# Side-chain replacements in an antibody Fv against IscX

The target is the Fe-S assembly protein IscX from Planctomycetota: MTDTFHWLDVQRIAEELNDTHPDLDPLHVNFVDLKNMVMNLEGFEEQPGHPVNERILEAIQQHWIEERDG

The starting Fv, with VH and VL each numbered sequentially: VH: EVQLLESGGGLVQPGGSLRLSCAASGFTLIDNLMSWVRQAPGKGLEWVSSIIGSYGDTYYADSVKGRFTISRDNSKNTLYLQMNSLRAEDTAVYYCARTQFGDGGSSDGMDVWGQGTTVTVSS VL: QAVLTQPASLSASPGASASLTCTLRSGFSVGSKAIYWYQQKPGSPPQYLLRYGSDSDKQQGSGVPSRFSGSKDASANAGILLISGLQSEDEADYYCMIDQHLRDVFGGGTKLTVL

Modelled complex:
Amino acid sequence: MTDTFHWLDVQRIAEELNDTHPDLDPLHVNFVDLKNMVMNLEGFEEQPGHPVNERILEAIQQHWIEERDG
Amino acid sequence: EVQLLESGGGLVQPGGSLRLSCAASGFTLIDNLMSWVRQAPGKGLEWVSSIIGSYGDTYYADSVKGRFTISRDNSKNTLYLQMNSLRAEDTAVYYCARTQFGDGGSSDGMDVWGQGTTVTVSS
Amino acid sequence: QAVLTQPASLSASPGASASLTCTLRSGFSVGSKAIYWYQQKPGSPPQYLLRYGSDSDKQQGSGVPSRFSGSKDASANAGILLISGLQSEDEADYYCMIDQHLRDVFGGGTKLTVL
């Protein structure tokens, strides 16, 4: 089964970031770099009508922090 | 036309359960952040719960966590709020609301609200 | 301590301006949060008015007159809703809201009386 996700799939994105960047501190990744890192994840596909914004990026960062701690 | 219509409110005893429904038309639930917001008589707005994304990530206010469950049925384009272990302080009008994240002129506030459905928790 | 604090009531005359404040609790910075504003008239659901993050990051709700505008007062750690040219139909309850990692938080609301 092909498993794709997009900007609104905040928890899935955080899980993938934690898996692919286990040594990075999420607090030290600025939003420009965060956006680029998400867009490079395997399985990530941008969709029309699901643009990234600061509200979504803040949520991804927080969920990534939680994935590191959990 | 974009519309939300809540139903399922009523009178229930403390400790009881109700399931609220919110039927959406003119847009698809899965492409939006969907929220329940309540308002107790004579009081302000209180965010209750939200659901977002293809996988249905959910969020809850501390006051309802563990008692309420937000869900959706994409084939019916309907949002639900299952309310268990109801308390007197859950008495309120319950609204469903949409937050849109679209391109070019999309609002990221709660730009569509239903008319609300009333839940009364009383002995 | 409430996350968002709004005065309970405010009165202003027709044709004047009203400035509604939404103060963030210590630990939050108004500079880092978009402030959402909603209007609610008795017996009706709330209506989205606008969002203000900055002059380059703002959004007017559909059909909302330009006499409604947002701003921020960094020294007071507050968002501001300005309503100019007040009309009798502007008498309503006004709520501010912020987002905290997809958990929304409303202020307590301000009842605006136009008299």

All structures and binding outcomes described here come from computation, and none has been measured.

## CDR-H2, CDR-L1 and CDR-H3

What happens when VH D57N is paired with VL K33R?

The pair is predicted to impair binding. In the parent, VH D57 hydrogen-bonds to the backbone of target Q11, and VL K33 grazes target E58. Neutral asparagine may accept that bond less well, but the mutant has no reliable modelled complex to check this against.

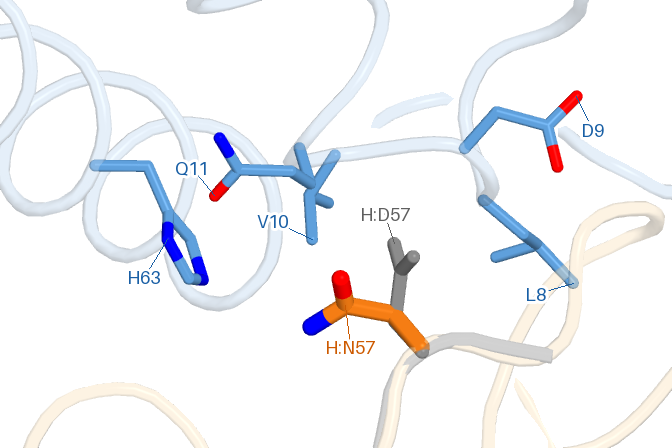
VH D57N near target L8, D9, V10, Q11 and H63, with the old side chain gray, the new one orange and target residues blue. In every panel, a dashed line is a polar contact in that particular model; some don't hold up in repeat predictions, and the text doesn't count them.

What does VH G104D do in CDR-H3?

It is predicted to improve binding, and this mutant becomes the parent. Neither glycine nor aspartate contacts the target steadily. Elsewhere, VH D108 gains a hydrogen bond to target N53, while VH Y55 loses its bond to target D3. Replacing a flexible glycine may help by adjusting the loop's shape.

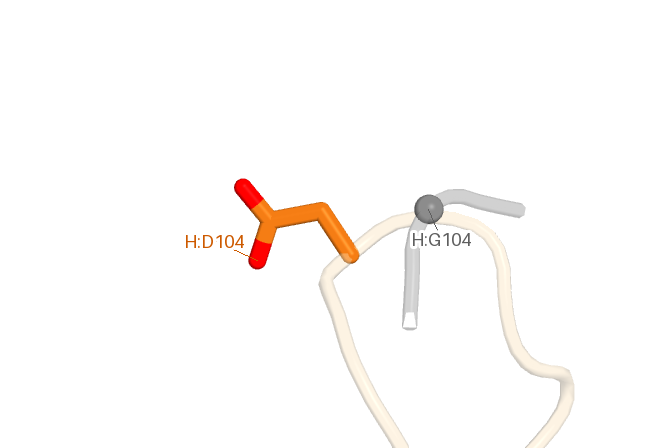
VH G104D, with the old binder laid onto the new pose and no target residue close enough to draw.

## The target helix around R55

How do VH D108E and VL H101L fare together?

They make a much poorer predicted binder. VH E108 keeps the hydrogen bonds to target N53 and R55 and adds packing against N53. VL L101 rests on target E58 and Q62, as histidine does. These contacts do not explain the decline.

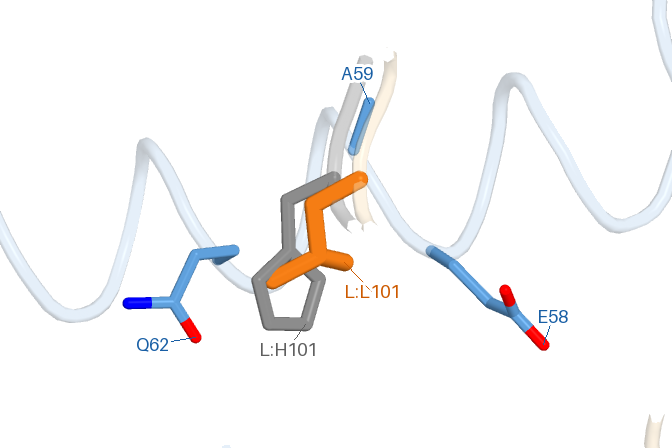
VL H101L beside target E58, A59 and Q62.

What about VL Y36W with VL L102Y?

The combination is computed to be strongly unfavorable. In the parent, VL Y36 brushes target R55, and VL L102 sits against target V10 and A59. The mutant cannot be placed with confidence. Larger rings may crowd this surface, though neither replacement is tested alone.

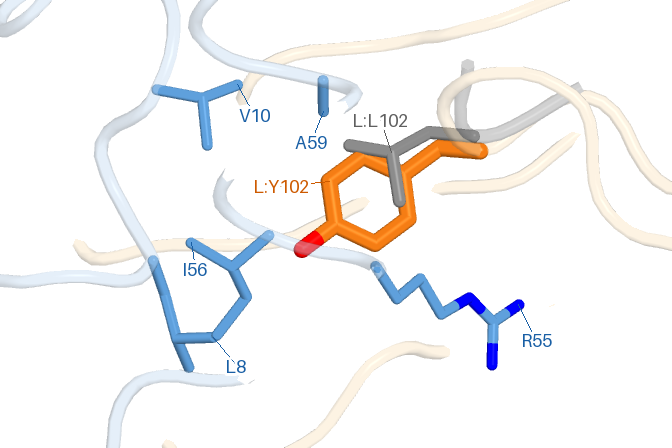
VL L102Y with target L8, V10, R55, I56 and A59.

What comes of adding an acid with VH T99E?

It is predicted to impair binding severely. Threonine only skims target R55, whereas glutamate forms a salt bridge with it. However, VH D108 loses its hydrogen bonds to target N53 and R55, which suggests that the new charge pair disrupts a more valuable arrangement.

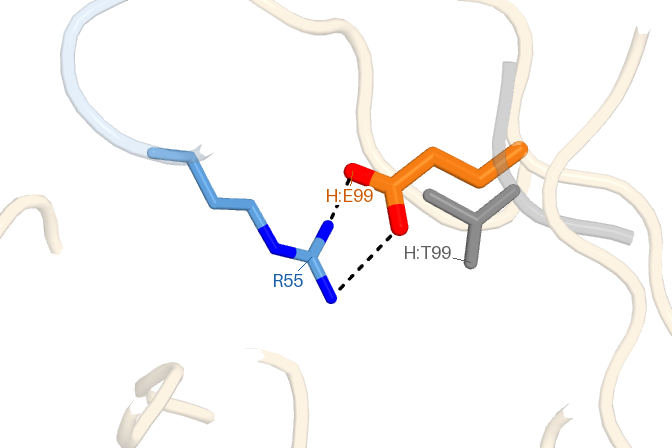
VH T99E next to target R55.

How does a mutant with VH Q100Y and VL H101T compare?

It is a better predicted binder, and both replacements pass into the parent. VH position 100 has no steady target contact before or after. The compact VL T101 keeps the packing on target E58 and Q62 and also meets A59. VH D57 gains a hydrogen bond to the backbone of target V10, while VH F101 stops packing against target R55. Either replacement could be responsible.

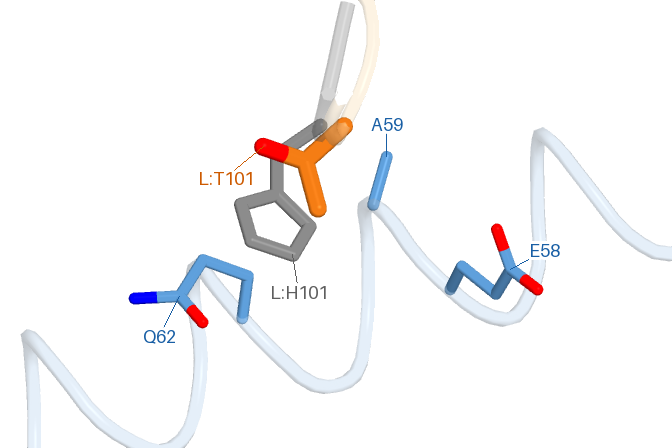
VL H101T beside target E58, A59 and Q62.

What does a larger ring do in VH Y59W?

The replacement is computed to be highly unfavorable. Tyrosine lies against target H63 and hydrogen-bonds to it. Tryptophan instead packs against target R55 and A59 and bonds to E58, with the Fv in a different pose. The original site probably suits tyrosine's size and hydroxyl.

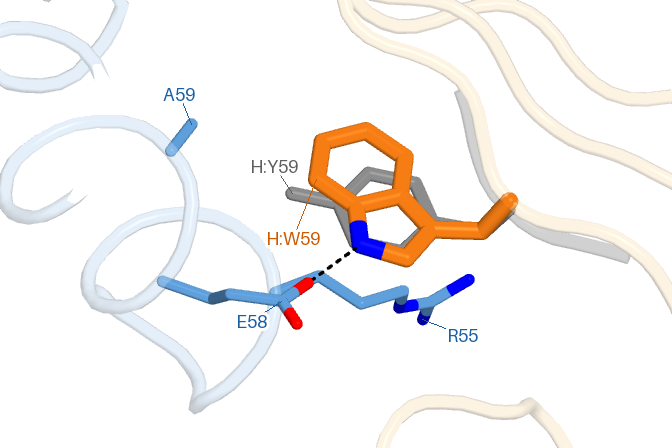
VH Y59W with target R55, E58 and A59, the old binder laid onto the new pose.

And VH L33D, in CDR-H1?

This mutant is a far poorer predicted binder. Leucine makes only glancing contact with target R55, and aspartate yields no dependable pose. Leucine may support the surrounding loops, in a spot where a charge would be costly to bury.

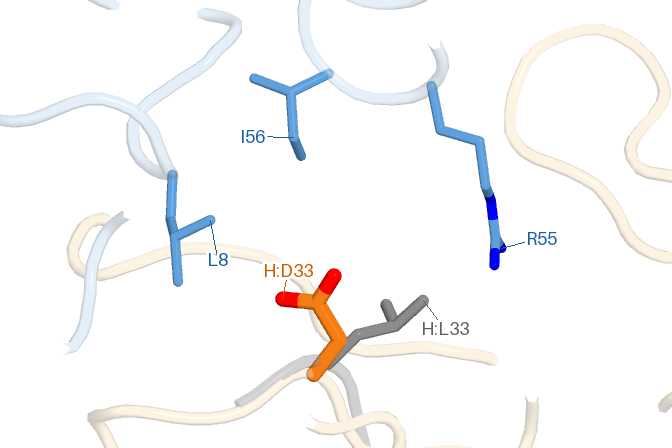
VH L33D laid onto the parent's pose, near target L8, R55 and I56.

What follows from VH G105V plus VL D99W?

Together they are predicted to impair binding greatly. VL W99 still lies against target R55 but gives up aspartate's salt bridge, a loss that may outweigh the relief of repulsion from target E58. VH V105 also loses glycine's light contact with target P51, V52 and N53, and VH D57 loses its bond to the target V10 backbone, so the cause is not isolated.

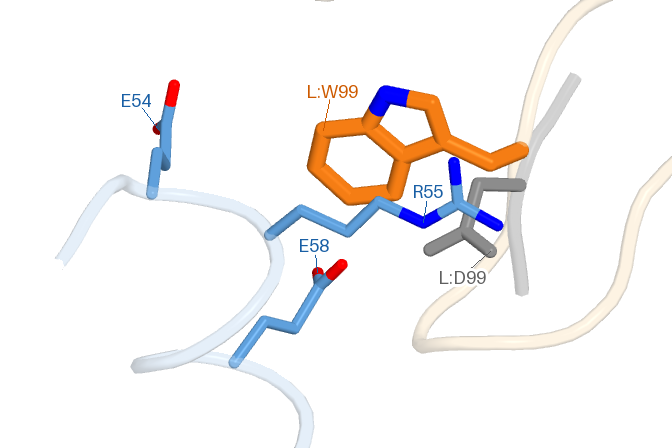
VL D99W among target E54, R55 and E58.

## The rim and the polar contacts

What is the effect of VH G56A with VL S32D?

The pair is computed to be favorable and is carried forward in the parent. Neither position touches the target steadily, before or after, but the backbone of VH G105 gains a hydrogen bond to target N53. The benefit may be indirect, through loop shape, and cannot be assigned to either replacement.

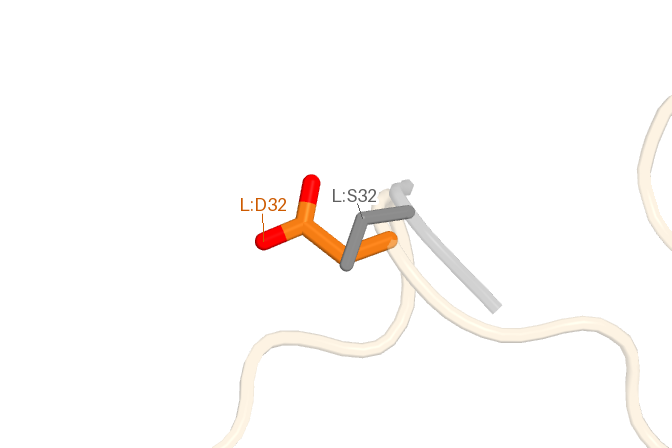
VL S32D, with no target residue near enough to draw.

How do VH S54I and VH Y59R act on CDR-H2?

They give a much poorer predicted binder. VH I54 retains its backbone hydrogen bond to target D9 and adds packing on H6 and D9. VH R59, however, loses tyrosine's bond and packing with target H63. New hydrogen bonds form elsewhere, from VH Y55 to target D9 and VH Y100 to target G49, while the VH G105 bond to target N53 disappears. As with tryptophan, losing the hold on H63 is a plausible cost.

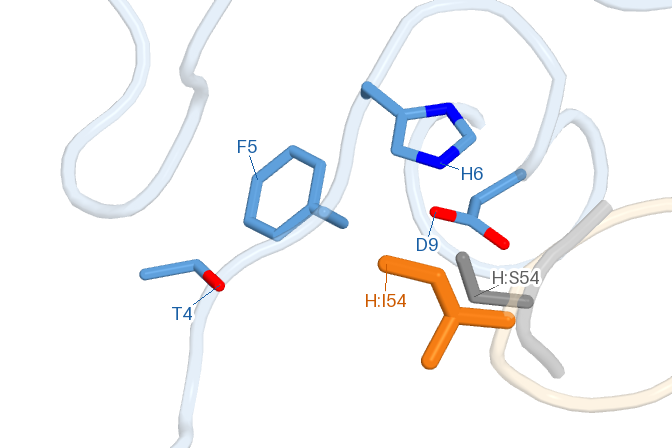
VH S54I near target T4, F5, H6 and D9.

What if two acids are removed, by VH D103V and VL D99A?

The result is computed to be strongly unfavorable. VH D103 hardly reaches target P51, whereas valine packs against G49 and P51 and makes a main-chain hydrogen bond with G49. VL A99 still touches target R55 but cannot form the salt bridge, and VH G105 loses its bond to target N53. The added packing apparently fails to make up for these polar losses.

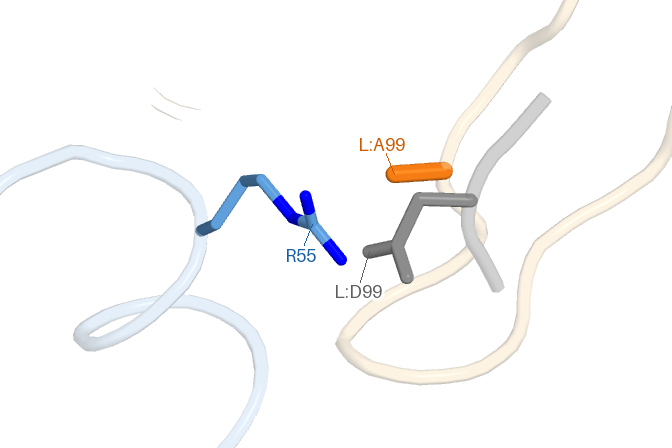
VL D99A next to target R55.

Where do VH D57S and VL T101V lead?

They are predicted to impair binding. VH D57 packs against target V10 and Q11 and hydrogen-bonds to their backbone, while the shorter serine scarcely reaches them. VL V101, shaped like threonine, keeps contact with target E58 and Q62 and adds A59. The lost backbone bonds therefore seem the likelier cause.

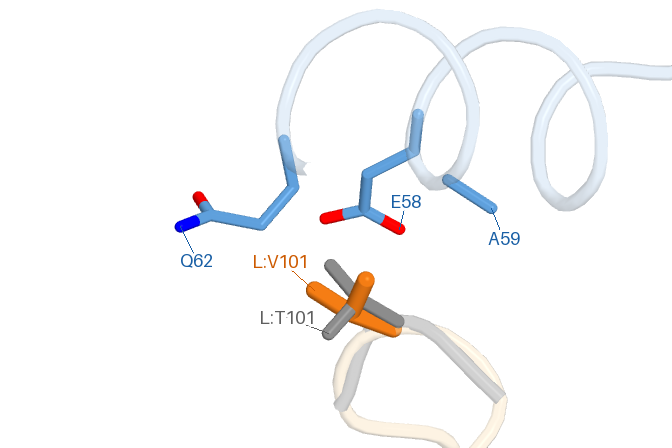
VL T101V beside target E58, A59 and Q62.

## Near target L8, H50 and A59

What do VH G53S and VH D104K bring?

The mutant is a far poorer predicted binder. In the parent, VH G53 lightly touches target L8 and D9, and VH D104 grazes target P51 and V52. No trustworthy pose emerges afterwards. Serine may lack room, or the charge reversal may unsettle CDR-H3.

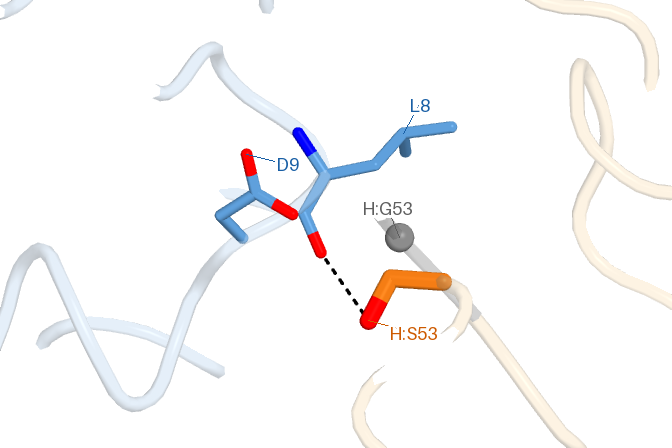
VH G53S near target L8 and D9.

How about VH D31N with VH G53R?

This pair is computed to be highly unfavorable. VH D31 rests on target H50 and hydrogen-bonds to it in the parent, but the mutant's placement is uncertain. Asparagine could weaken that bond, and arginine may be too large for glycine's place beside target L8 and D9.

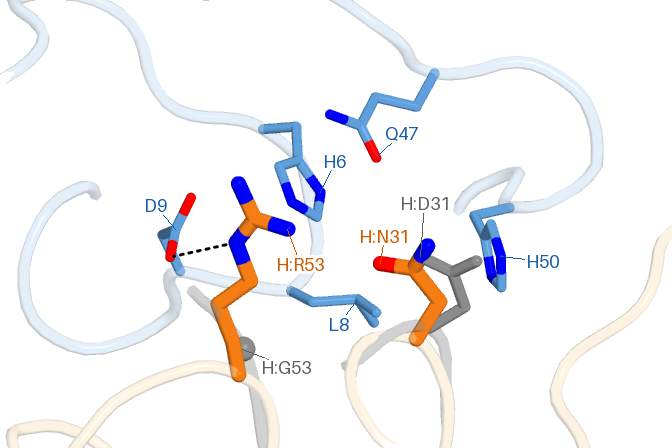
VH G53R and VH D31N with target H6, L8, D9, Q47 and H50.

What happens with VH G53K and VL D57Y?

They are predicted to impair binding severely. Tyrosine removes an acid that sits close to target E54, yet the mutant has no reliable pose. Every mutant with a side chain at VH position 53 shares this fate, suggesting a need for glycine's size or backbone freedom, although each carries a second replacement.

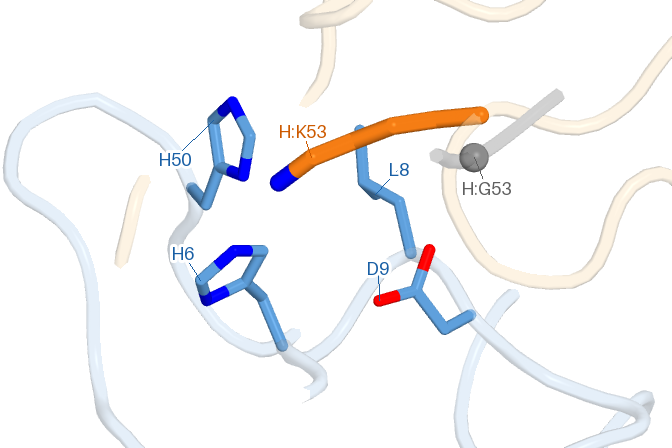
VH G53K laid onto the parent's pose, near target H6, L8, D9 and H50.

How does VH D104T fare alongside VL L102V?

The combination makes a much poorer predicted binder. VL L102 packs against target A59, whereas the shorter valine only brushes A59 and H63. VH T104 has no steady target contact, and VH D57 loses its hold on target V10. Leucine's reach may matter, as may aspartate at VH position 104, which was favorable when introduced alone.

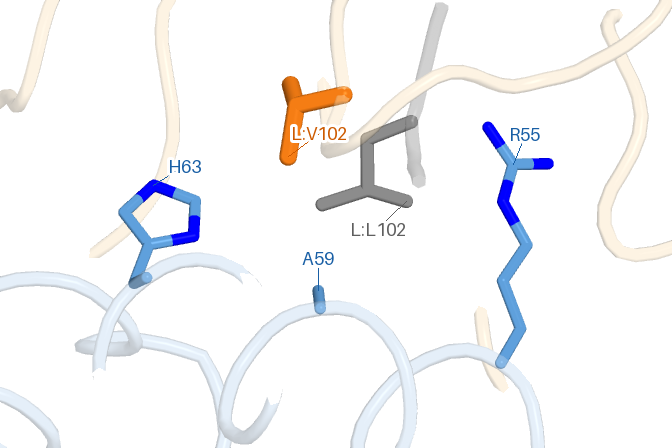
VL L102V with target R55, A59 and H63.

## The whole interface

The best design carries VH G56A, Q100Y and G104D with VL S32D and H101T, and is a far better predicted binder than the start: VH: EVQLLESGGGLVQPGGSLRLSCAASGFTLIDNLMSWVRQAPGKGLEWVSSIIGSYADTYYADSVKGRFTISRDNSKNTLYLQMNSLRAEDTAVYYCARTYFGDDGSSDGMDVWGQGTTVTVSS VL: QAVLTQPASLSASPGASASLTCTLRSGFSVGDKAIYWYQQKPGSPPQYLLRYGSDSDKQQGSGVPSRFSGSKDASANAGILLISGLQSEDEADYYCMIDQTLRDVFGGGTKLTVL

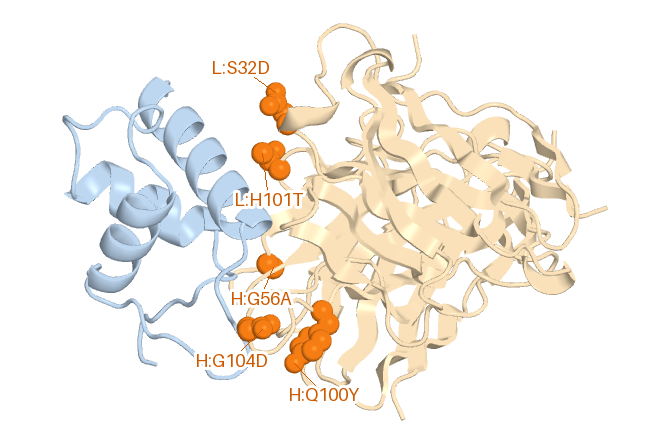
The final complex, with the target pale blue, the binder pale orange and side chains that differ from the start as orange spheres.

What does IscX want from a binder?

Along the target helix, the predictions favor aspartates at VL 99 and VL 104 to pair with R55, a compact threonine at VL 101 against E58 and Q62, leucine at VL 102 against A59, and tyrosine at VH 59 for H63. Toward the target's N-terminus, they favor hydrophobic VH I52 and F101 on L8, hydrogen bonds from VH Y55 to D3, T4 and R12, and aspartate at VH 57 for the V10 and Q11 backbone. VH D31 bonds to target H50, while the backbones of VH G105 and D108 bond to target N53 and R55.

The predicted gains come mostly from replacements outside direct contact that leave this network largely intact. The predictions argue against extra acids at VH 33 or 99 and tryptophan at VH 59. Less certainly, because the evidence comes from paired replacements, they also discourage adding a side chain at VH 53, resizing VL L102, or removing the acids at VH 57 and VL 99.